How an 86-residue minibinder meets the edge of a jacalin-type lectin domain

The surface covered here is built around one strand of the target, whose exposed backbone can pair with a strand from a partner. Beside it lie a short helical turn, a neighbouring strand and several loops, offering greasy side chains, a few charges and free backbone groups. The target is a jacalin-type lectin domain-containing protein from Musaceae, the banana family. Its partner is a minibinder of 86 residues. Structures and binding effects alike are computed, not measured, so experiments might disagree.

Target sequence: MVWKNESQTGEVFIKIGPHGTTNGDEWDDGCLDGVREIFIWHNSTVCSLQFVYDSAGQPVLSDRHGAEDGVNFDTIELEYPSEYLTGLRGQTRRFHGFLTSLMFFSNKRSFGPFGYWEDDREADFQWKVMGDKICGFFGRAQPSYLTAVGIHLRALPKTS

Starting binder sequence: MARSRPGIRFTRRAERELERLPPDLQELVLDAIEEARRRTGRDDDLVEIVIYANRPDRSPLAIRVRLRNGRPGPATVYEIDPLELR

Structure prediction before any mutation:
Amino acid sequence: MVWKNESQTGEVFIKIGPHGTTNGDEWDDGCLDGVREIFIWHNSTVCSLQFVYDSAGQPVLSDRHGAEDGVNFDTIELEYPSEYLTGLRGQTRRFHGFLTSLMFFSNKRSFGPFGYWEDDREADFQWKVMGDKICGFFGRAQPSYLTAVGIHLRALPKTS
Amino acid sequence: MARSRPGIRFTRRAERELERLPPDLQELVLDAIEEARRRTGRDDDLVEIVIYANRPDRSPLAIRVRLRNGRPGPATVYEIDPLELR
């Protein structure tokens, strides 16, 4: 968890997840001002993710998490700052639990699925953010693939 | 204000940790837990919350709360760990 030194009383930082397996090493991009772009490498699973965040108006490129040269490469370019991430859905492989597919959601549209999504099955996890945005990601990865994903949120309890 | 909040349980350890906080900080923690629960749409999510509190005449405080969110069941808070900053 990354804590800011100039936080206001009552400012809340929330981490949700990660969802996936316990294999691999933890990674945590922290909570920044928002998400501008997502790079996704995938085939029958989600192989790796890399993000472009916003920090005080400047783009910040994350490490690439999961580092496999996947067959398919997709990008999400949000119309930042009026468009922002609001949710994430995913599926995992039965019995083993590793991450097979993701869908991302903004306040305007949906993206994906990426990886292999089984249409006859519900999401194994789903997160949606009410009245705020996803400000960062964390998870677990092995050198060749992504093993778990989680999200950072920030809230100011202005209306208590 | 009432300590009991619908849908929130505490382990014995977390309950003692909450009770050590001043009443205004207890309310802040309970409000933050309710806010975190409103932002998830799935049972069994692990949730970690950090709440900042400025205190007059004292170092600022960061309160870390760990819980397992349950829907339809209750959330279970298992850790409340205040840390003085600076």
């Amino acid at each position: 968890m990354v804590w800011k030194n100039e936080s206001q009383t009552g400012e809340v930082f929330i981490k949700i997840g990660p969802h996936g397996t316990t294999n691999g090493d933890e990674w945590d991009d922290g909570c920044l001002d928002g998400v501008r772009e997502i790079f996704i490498w995938h085939n029958s699973t989600v192989c790796s993710l890399q993000f472009v965040y916003d920090s005080a108006g400047q783009p910040v490129l994350s490490d690439r998490h999961g580092a496999e040269d996947g067959v398919n490469f997709d990008t999400i370019e949000l119309e930042y700052p009026s468009e922002y991430l609001t949710g994430l859905r995913g599926q995992t492989r039965r019995f083993h639990g590793f991450l097979t597919s993701l869908m991302f959601f903004s306040n305007k549209r949906s993206f994906g699925p990426f990886g292999y999504w089984e249409d006859d099955r519900e999401a194994d996890f789903q997160w949606k953010v009410m009245g705020d945005k996803i400000c960062g990601f964390f998870g677990r990865a092995q050198p060749s693939y992504l093993t778990a994903v989680g999200i950072h949120l920030r809230a100011l309890p202005k209306t208590s | 204000m009432a300590r009991s909040r619908p849908g929130i349980r505490f382990t014995r350890r977390a309950e003692r940790e909450l009770e050590r906080l001043p009443p205004d900080l207890q309310e802040l923690v309970l409000d933050a837990i309710e806010e975190a629960r409103r932002r998830t749409g799935r049972d069994d999510d692990l949730v970690e919350i950090v709440i900042y509190a400025n205190r007059p005449d004292r170092s600022p405080l960061a309160i870390r709360v760990r819980l397992r969110n349950g829907r339809p069941g209750p959330a279970t808070v298992y850790e409340i760990d205040p840390l003085e900053l600076r």

In the starting model, the binder's second strand runs along the target's strand from Glu11 to Ile16: binder Glu48, Val50 and Tyr52 pair through their backbones with target Lys15, Phe13, and Gly10 and Glu11. Binder helix 2 lies alongside, with Ala32 on target Val12, Ala36 on target Ile14, and Arg39 near target Met130, Asp132 and Ala155. The substitutions below are tried in turn, each on the working design, meaning the best so far.

Where L46I+N54H is made, this binder's predicted affinity is about preserved, and the working design stays as it was. Binder Leu46, in the loop before strand 2, pairs through its backbone with target Gly17; Ile46 only grazes Lys15, Ile16 and Gly17. Binder Asn54, in the loop after the strand, holds target Thr9 by backbone and side chain. His54 keeps just a side-chain hydrogen bond there, plausibly because it too is polar. Why the lost contacts cost so little is unclear.

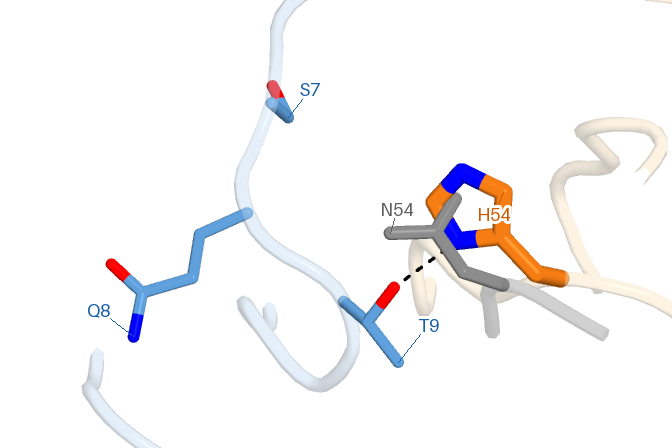
N54H near target Ser7, Gln8 and Thr9, with the old side chain in gray, the new one in orange and the target's residues in blue. Only one of the repeated predictions is pictured each time, with dashes for its possible hydrogen bonds; a bond that most other predictions lack is treated as absent in the text.

One would expect the L46P+A53P variant, compared with the working design, to bind the target more tightly, and it becomes the working design. Pro46 keeps the backbone pairing with target Gly17 and also rests against it. At position 53, beside Asn54, a light touch on target Thr9 becomes one on Gly10. Binder Asn54 loses both hydrogen bonds to Thr9, so the contacts alone do not explain the gain.

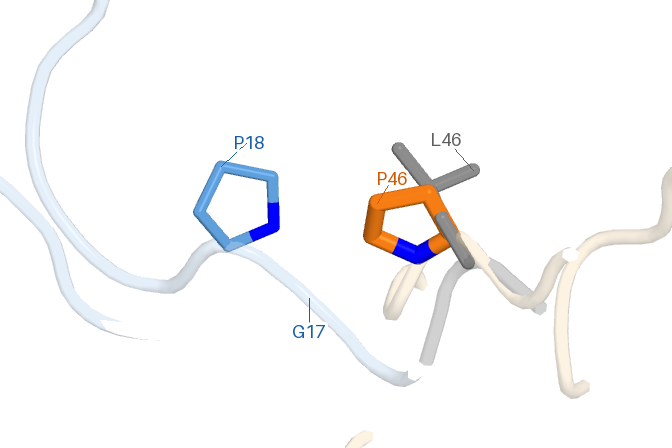
L46P beside target Gly17 and Pro18.

Per the model, binding after P46L+I49L, relative to the working design, moves sharply downward; the substitutions are dropped. Pro46 had its pairing and packing at target Gly17, and Ile49, in strand 2, lay against target Ile14. With both changed, the model finds no placement it can trust, so there are no new contacts to compare. Leucine is as greasy as isoleucine, and nothing here shows which change matters.

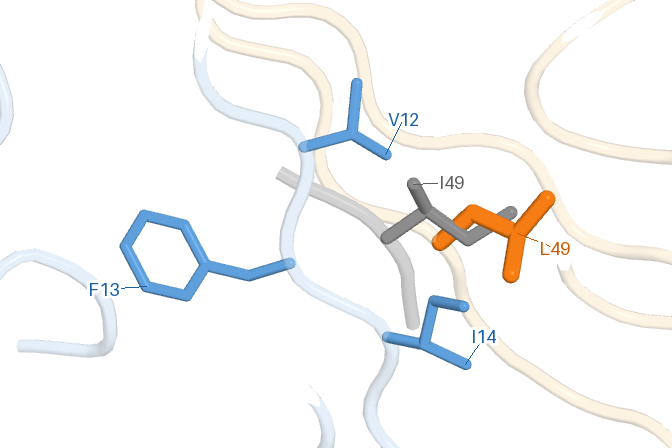
I49L near target Val12, Phe13 and Ile14.

Consider A36F+L61T, which is predicted to worsen binding greatly and is not kept. Ala36, on helix 2, packs against target Ile14, while Leu61, in strand 3, has no lasting contact with the target. Again no reliable placement emerges, and the contacts cannot say which substitution is responsible.

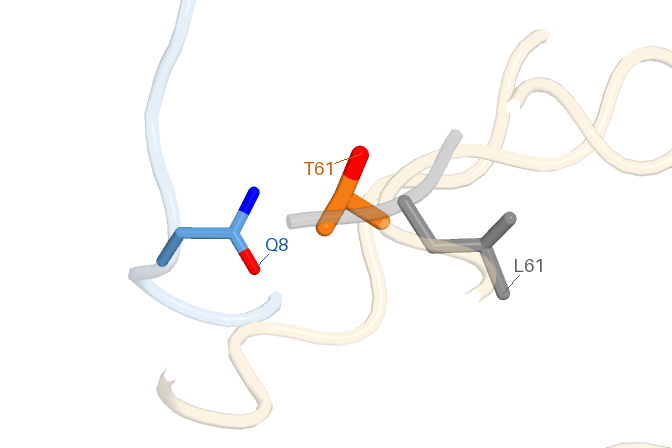
L61T laid onto the earlier design's pose, with target Gln8.

Seemingly, the A36W+V47I variant's predicted affinity for the target, compared with that of the working design, is about the same, so it is set aside. Trp36 reaches target Ile14, Asp132, Leu153 and Ala155, where Ala36 met only Ile14. Position 47, at the start of strand 2, skims Ile14 and Lys15 before and after. Binder Asp45 gains contact with target His19, but Arg39 loses Leu153. The large aromatic ring may simply take over surface that Arg39 had covered. Bulk at position 36 is therefore not ruled out in itself.

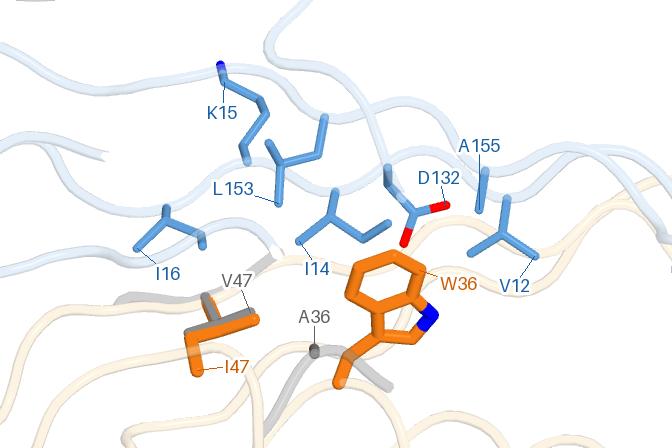
A36W+V47I among target Val12, Ile14, Lys15, Ile16, Asp132, Leu153 and Ala155.

Against the working design, D45E+V50I is predicted to leave the binder more or less unchanged, and it is not carried forward. Asp45, in the loop before strand 2, hydrogen-bonds to target Trp127; Glu45 bonds to His19 instead and rests on Ile16. Ile50 keeps the backbone pairing of Val50 with target Phe13 and adds contact with Trp3. Both acids can hydrogen-bond, so one partner may be standing in for another.

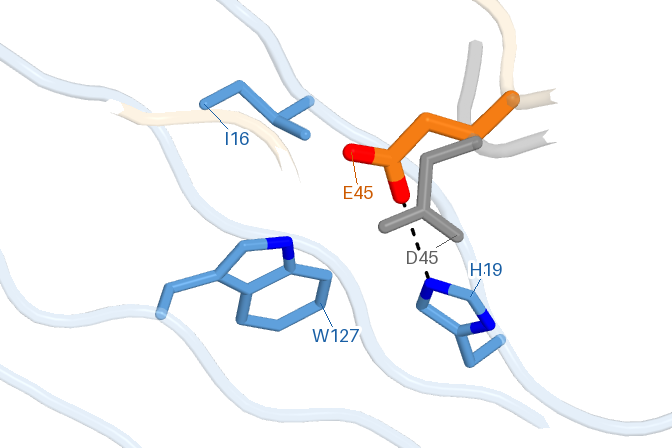
D45E near target Ile16, His19 and Trp127.

Where T40V+P46D is made, this binder's affinity is predicted to be about preserved, and the working design stands. Thr40, just after helix 2, brushes target Gln126, Trp127 and Lys128, whereas Val40 settles on Ile16. Asp46 keeps the backbone pairing with target Gly17 but loses the packing. Greasy valine against greasy isoleucine may offset that loss.

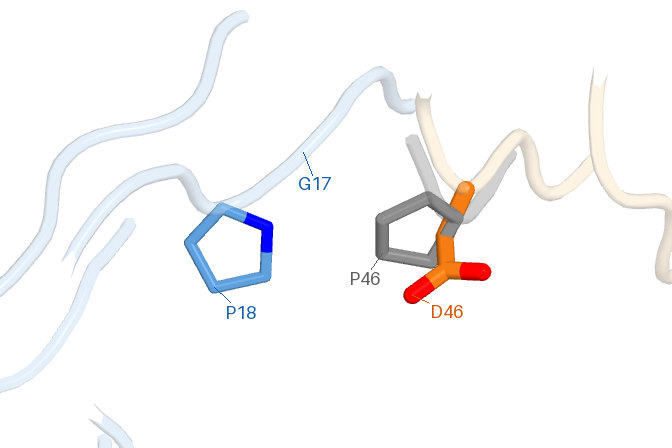
P46D beside target Gly17 and Pro18.

One would expect the P46L+R64M variant, compared with the working design, to bind the target more weakly, and it is rejected. Leu46 merely skims target Gly17, with the pairing gone. Position 64, in strand 3, has no lasting contact either way. The binder also shifts: Ala32 meets target Val12, Glu35 meets Ala155, and Arg39 pairs with the backbone of Met130 but leaves Leu153. With contacts both won and lost, the drop is not fully explained.

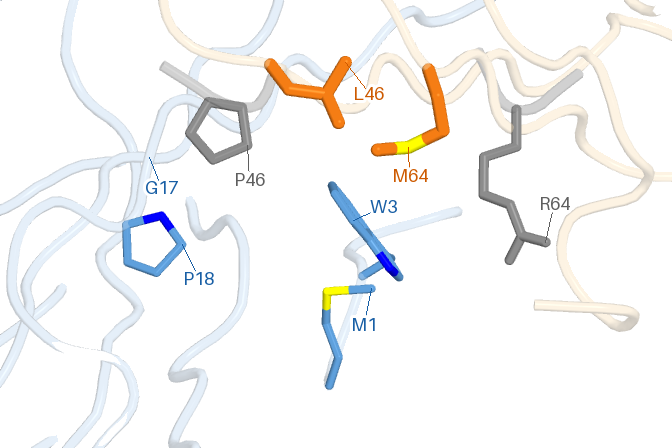
P46L+R64M with target Met1, Trp3, Gly17 and Pro18.

Per the model, binding after L61F+L85Y, relative to the working design, moves downward, and neither substitution is kept. Position 61 touches nothing steadily before or after. Leu85, near the chain's end, packs against target Trp3; Tyr85 does not. As the binder shifts, Leu28 meets target Val12, Ala32 meets Ile14 and Glu35 forms a salt bridge with Lys133, but Asp45 loses Trp127 and Pro46 loses Gly17. Losing a nonpolar contact at Trp3 may contribute.

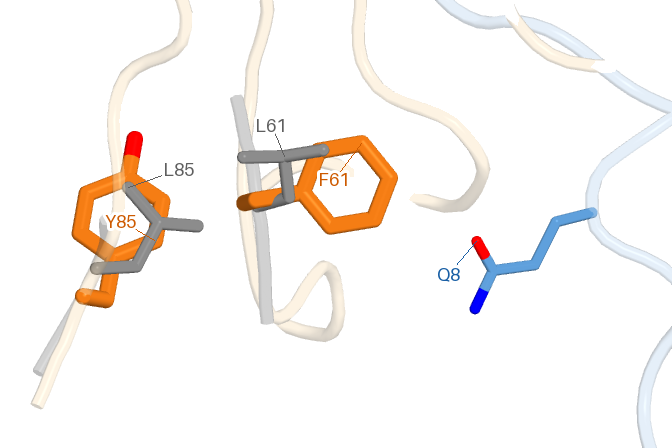
L61F+L85Y with target Gln8, the old binder laid onto the new pose.

Consider E35L+Y52R, which is predicted to improve binding and becomes the working design. Glu35, on helix 2, sits close to target Asp132, which carries the same negative charge; Leu35 packs on Ile14 instead. Tyr52, in strand 2, touches target Trp3 and Phe13 and pairs with Gly10 and Glu11. Arg52 keeps only Phe13 and the Glu11 pairing. Binder Asp43 now bonds to target Trp127, while Asp45 moves from Trp127 to His19. Relief from like charges may help, though the two substitutions are not separated.

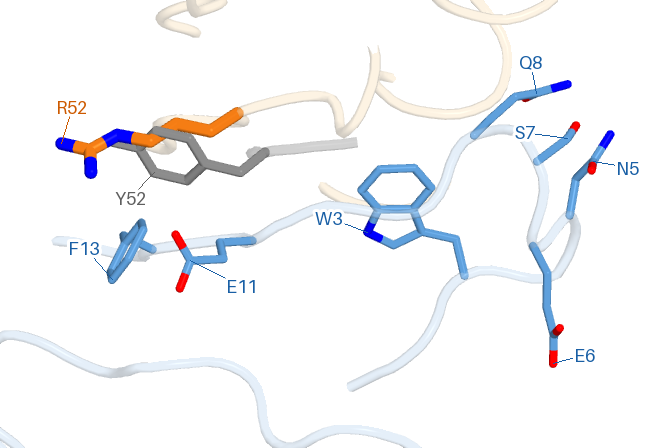
Y52R among target Trp3, Asn5, Glu6, Ser7, Gln8, Glu11 and Phe13.

Seemingly, the L28R+P46D variant's predicted affinity for the target, compared with that of the working design, is far lower, so it is discarded. Leu28, on helix 2, packs on target Trp3. Arg28 forms a salt bridge with Asp132 and lies along Val12, Pro157 and Lys158, whose positive charge matches its own. Asp46 has no lasting contact, and the whole binder sits differently. Trading a greasy side chain for one facing a like charge may be part of the cost.

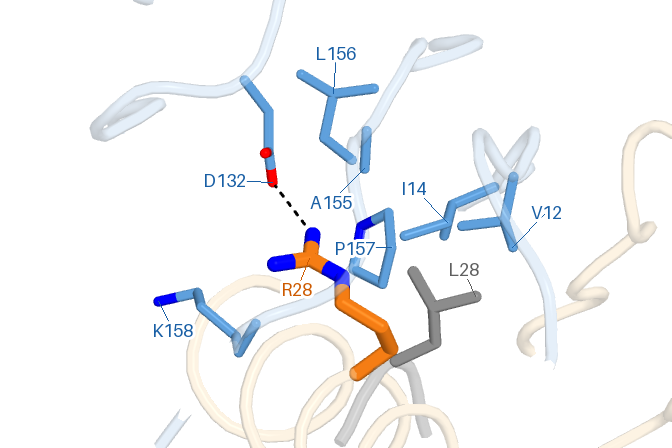
L28R near target Val12, Ile14, Asp132, Ala155, Leu156, Pro157 and Lys158, the old binder laid onto the new pose.

Against the working design, D24N+P46I is predicted to leave the binder a much poorer binder, and it goes no further. Asp24, on helix 2, has no steady contact with the target, while Pro46 pairs with and packs on target Gly17. The model cannot place this variant dependably, so the contacts offer no explanation.

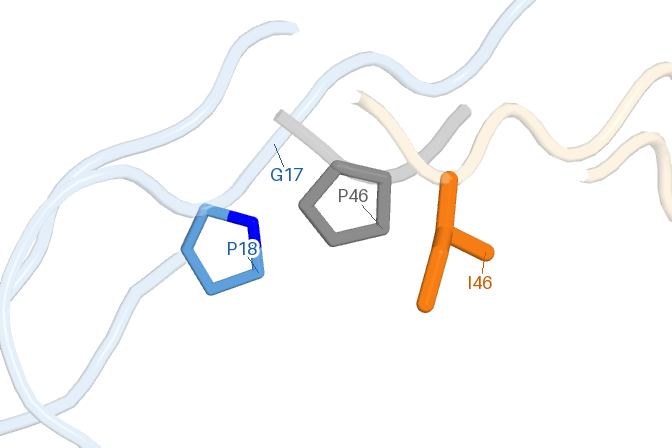
P46I beside target Gly17 and Pro18.

Where I49Y+N54A is made, this binder's affinity is predicted to fall steeply, and the working design is retained. Ile49 grazes target Val12 and Phe13; Tyr49 packs on Ile14 and Ile16. Asn54 lightly touches Ser7, Thr9 and Gly10, whereas Ala54 pairs with and packs on Glu11. Yet the binder shifts: Leu35 moves onto target Pro157, Asp43 loses Trp127 and Pro46 loses its packing on Gly17. Tyrosine's greater bulk may contribute to the shift, but the local contacts do not account for the fall.

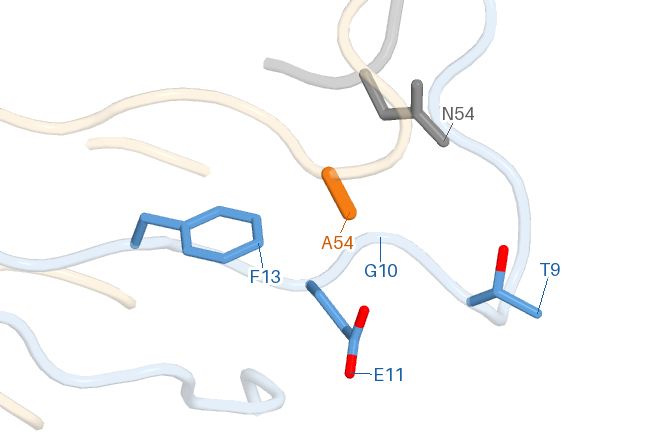
N54A near target Thr9, Gly10, Glu11 and Phe13, the old binder laid onto the new pose.

One would expect the G41D+R42A variant, compared with the working design, to bind the target far more tightly, and it becomes the working design. Gly41, in the loop after helix 2, touches nothing steadily. Asp41 packs on target Trp127 and Lys128 and bonds to the backbone of Lys128 through both its own backbone and its side chain. Arg42 gives up a salt bridge with target Glu122, and Ala42 rests on Ile16. Arg39 now bonds to the backbones of Met130 and Ala155, though it leaves Leu153. Asp45 regains Trp127 as Asp43 loses it, and Pro46 no longer packs on Gly17. Aspartate's negative charge plausibly suits a site beside Lys128.

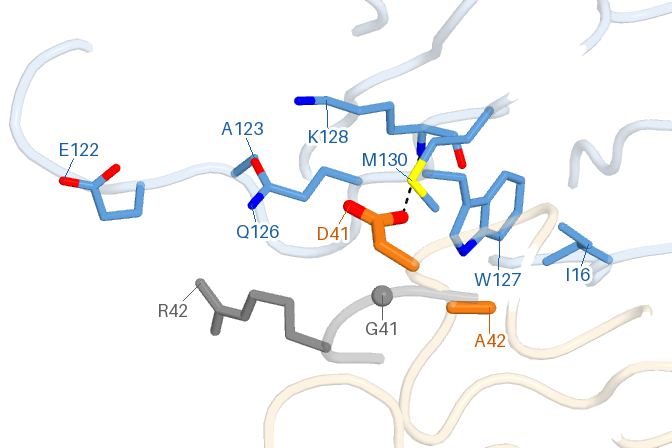
G41D+R42A among target Ile16, Glu122, Ala123, Gln126, Trp127, Lys128 and Met130.

Per the model, binding after A36M+R39L, relative to the working design, moves steeply downward, and the pair is not adopted. Met36 still packs on target Ile14. Leu39 keeps the backbone pairing with Met130 and the packing on Ala155, but not the side-chain hydrogen bond to the backbone of Ala155, which a nonpolar side chain cannot make. Leu28 gains target Trp3 and Ala32 gains Val12, so that one loss may not be the whole story.

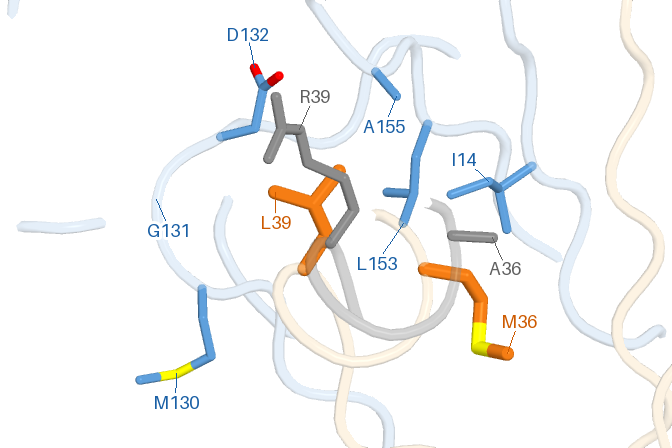
A36M+R39L near target Ile14, Met130, Gly131, Asp132, Leu153 and Ala155.

The best design overall is therefore the one carrying L46P, A53P, E35L, Y52R, G41D and R42A, and it is predicted to bind far more tightly than the start.

Final binder sequence: MARSRPGIRFTRRAERELERLPPDLQELVLDAIELARRRTDADDDPVEIVIRPNRPDRSPLAIRVRLRNGRPGPATVYEIDPLELR

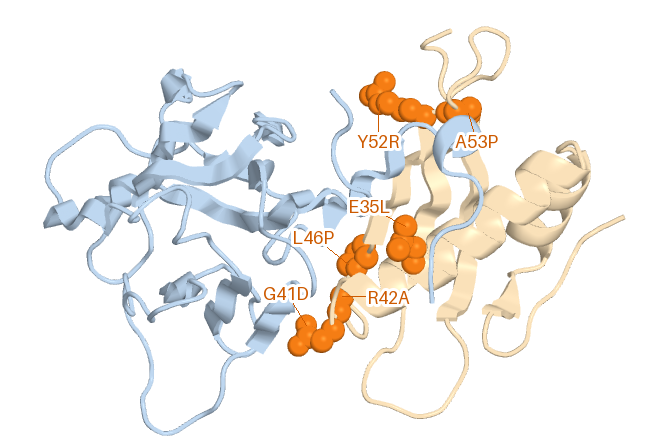
The whole final complex, with the target in pale blue, the binder in pale orange and the side chains that differ from the start as orange spheres.

The predictions favor a binder that lays a strand along the target's own. Binder positions 48, 50 and 52 pair with target Lys15, Phe13 and Glu11; valine or isoleucine serves at 50, and arginine at 52 is compatible with the best design. Position 49 is best left as isoleucine, since both variants that change it fare far worse, each with a second substitution. In the loop after helix 2, aspartate at 41 and a small alanine at 42 suit Lys128 and Ile16, though they are tested only together. An acid at 45 can reach Trp127 or His19. Arginine at 39 looks worth keeping for the backbone of Ala155.

Leucine at 35 avoids the negative charge of Asp132, and leucine at 28 seems safer than arginine. Alanine at 36 is a sound default: tryptophan is tolerated, while phenylalanine and methionine appear only in much weaker variants. Proline is the favored choice at 46, where leucine and isoleucine do poorly against it and aspartate gives mixed results. At 54, asparagine remains the choice, with histidine tolerated in the starting design. What to avoid, then, is acid near Asp132, positive charge near Lys158, and changes at 61 made on the grounds that it touches nothing, because both variants altered there are predicted to bind more weakly. Most of these substitutions came in pairs, so each lesson holds only as firmly as its pairing allows.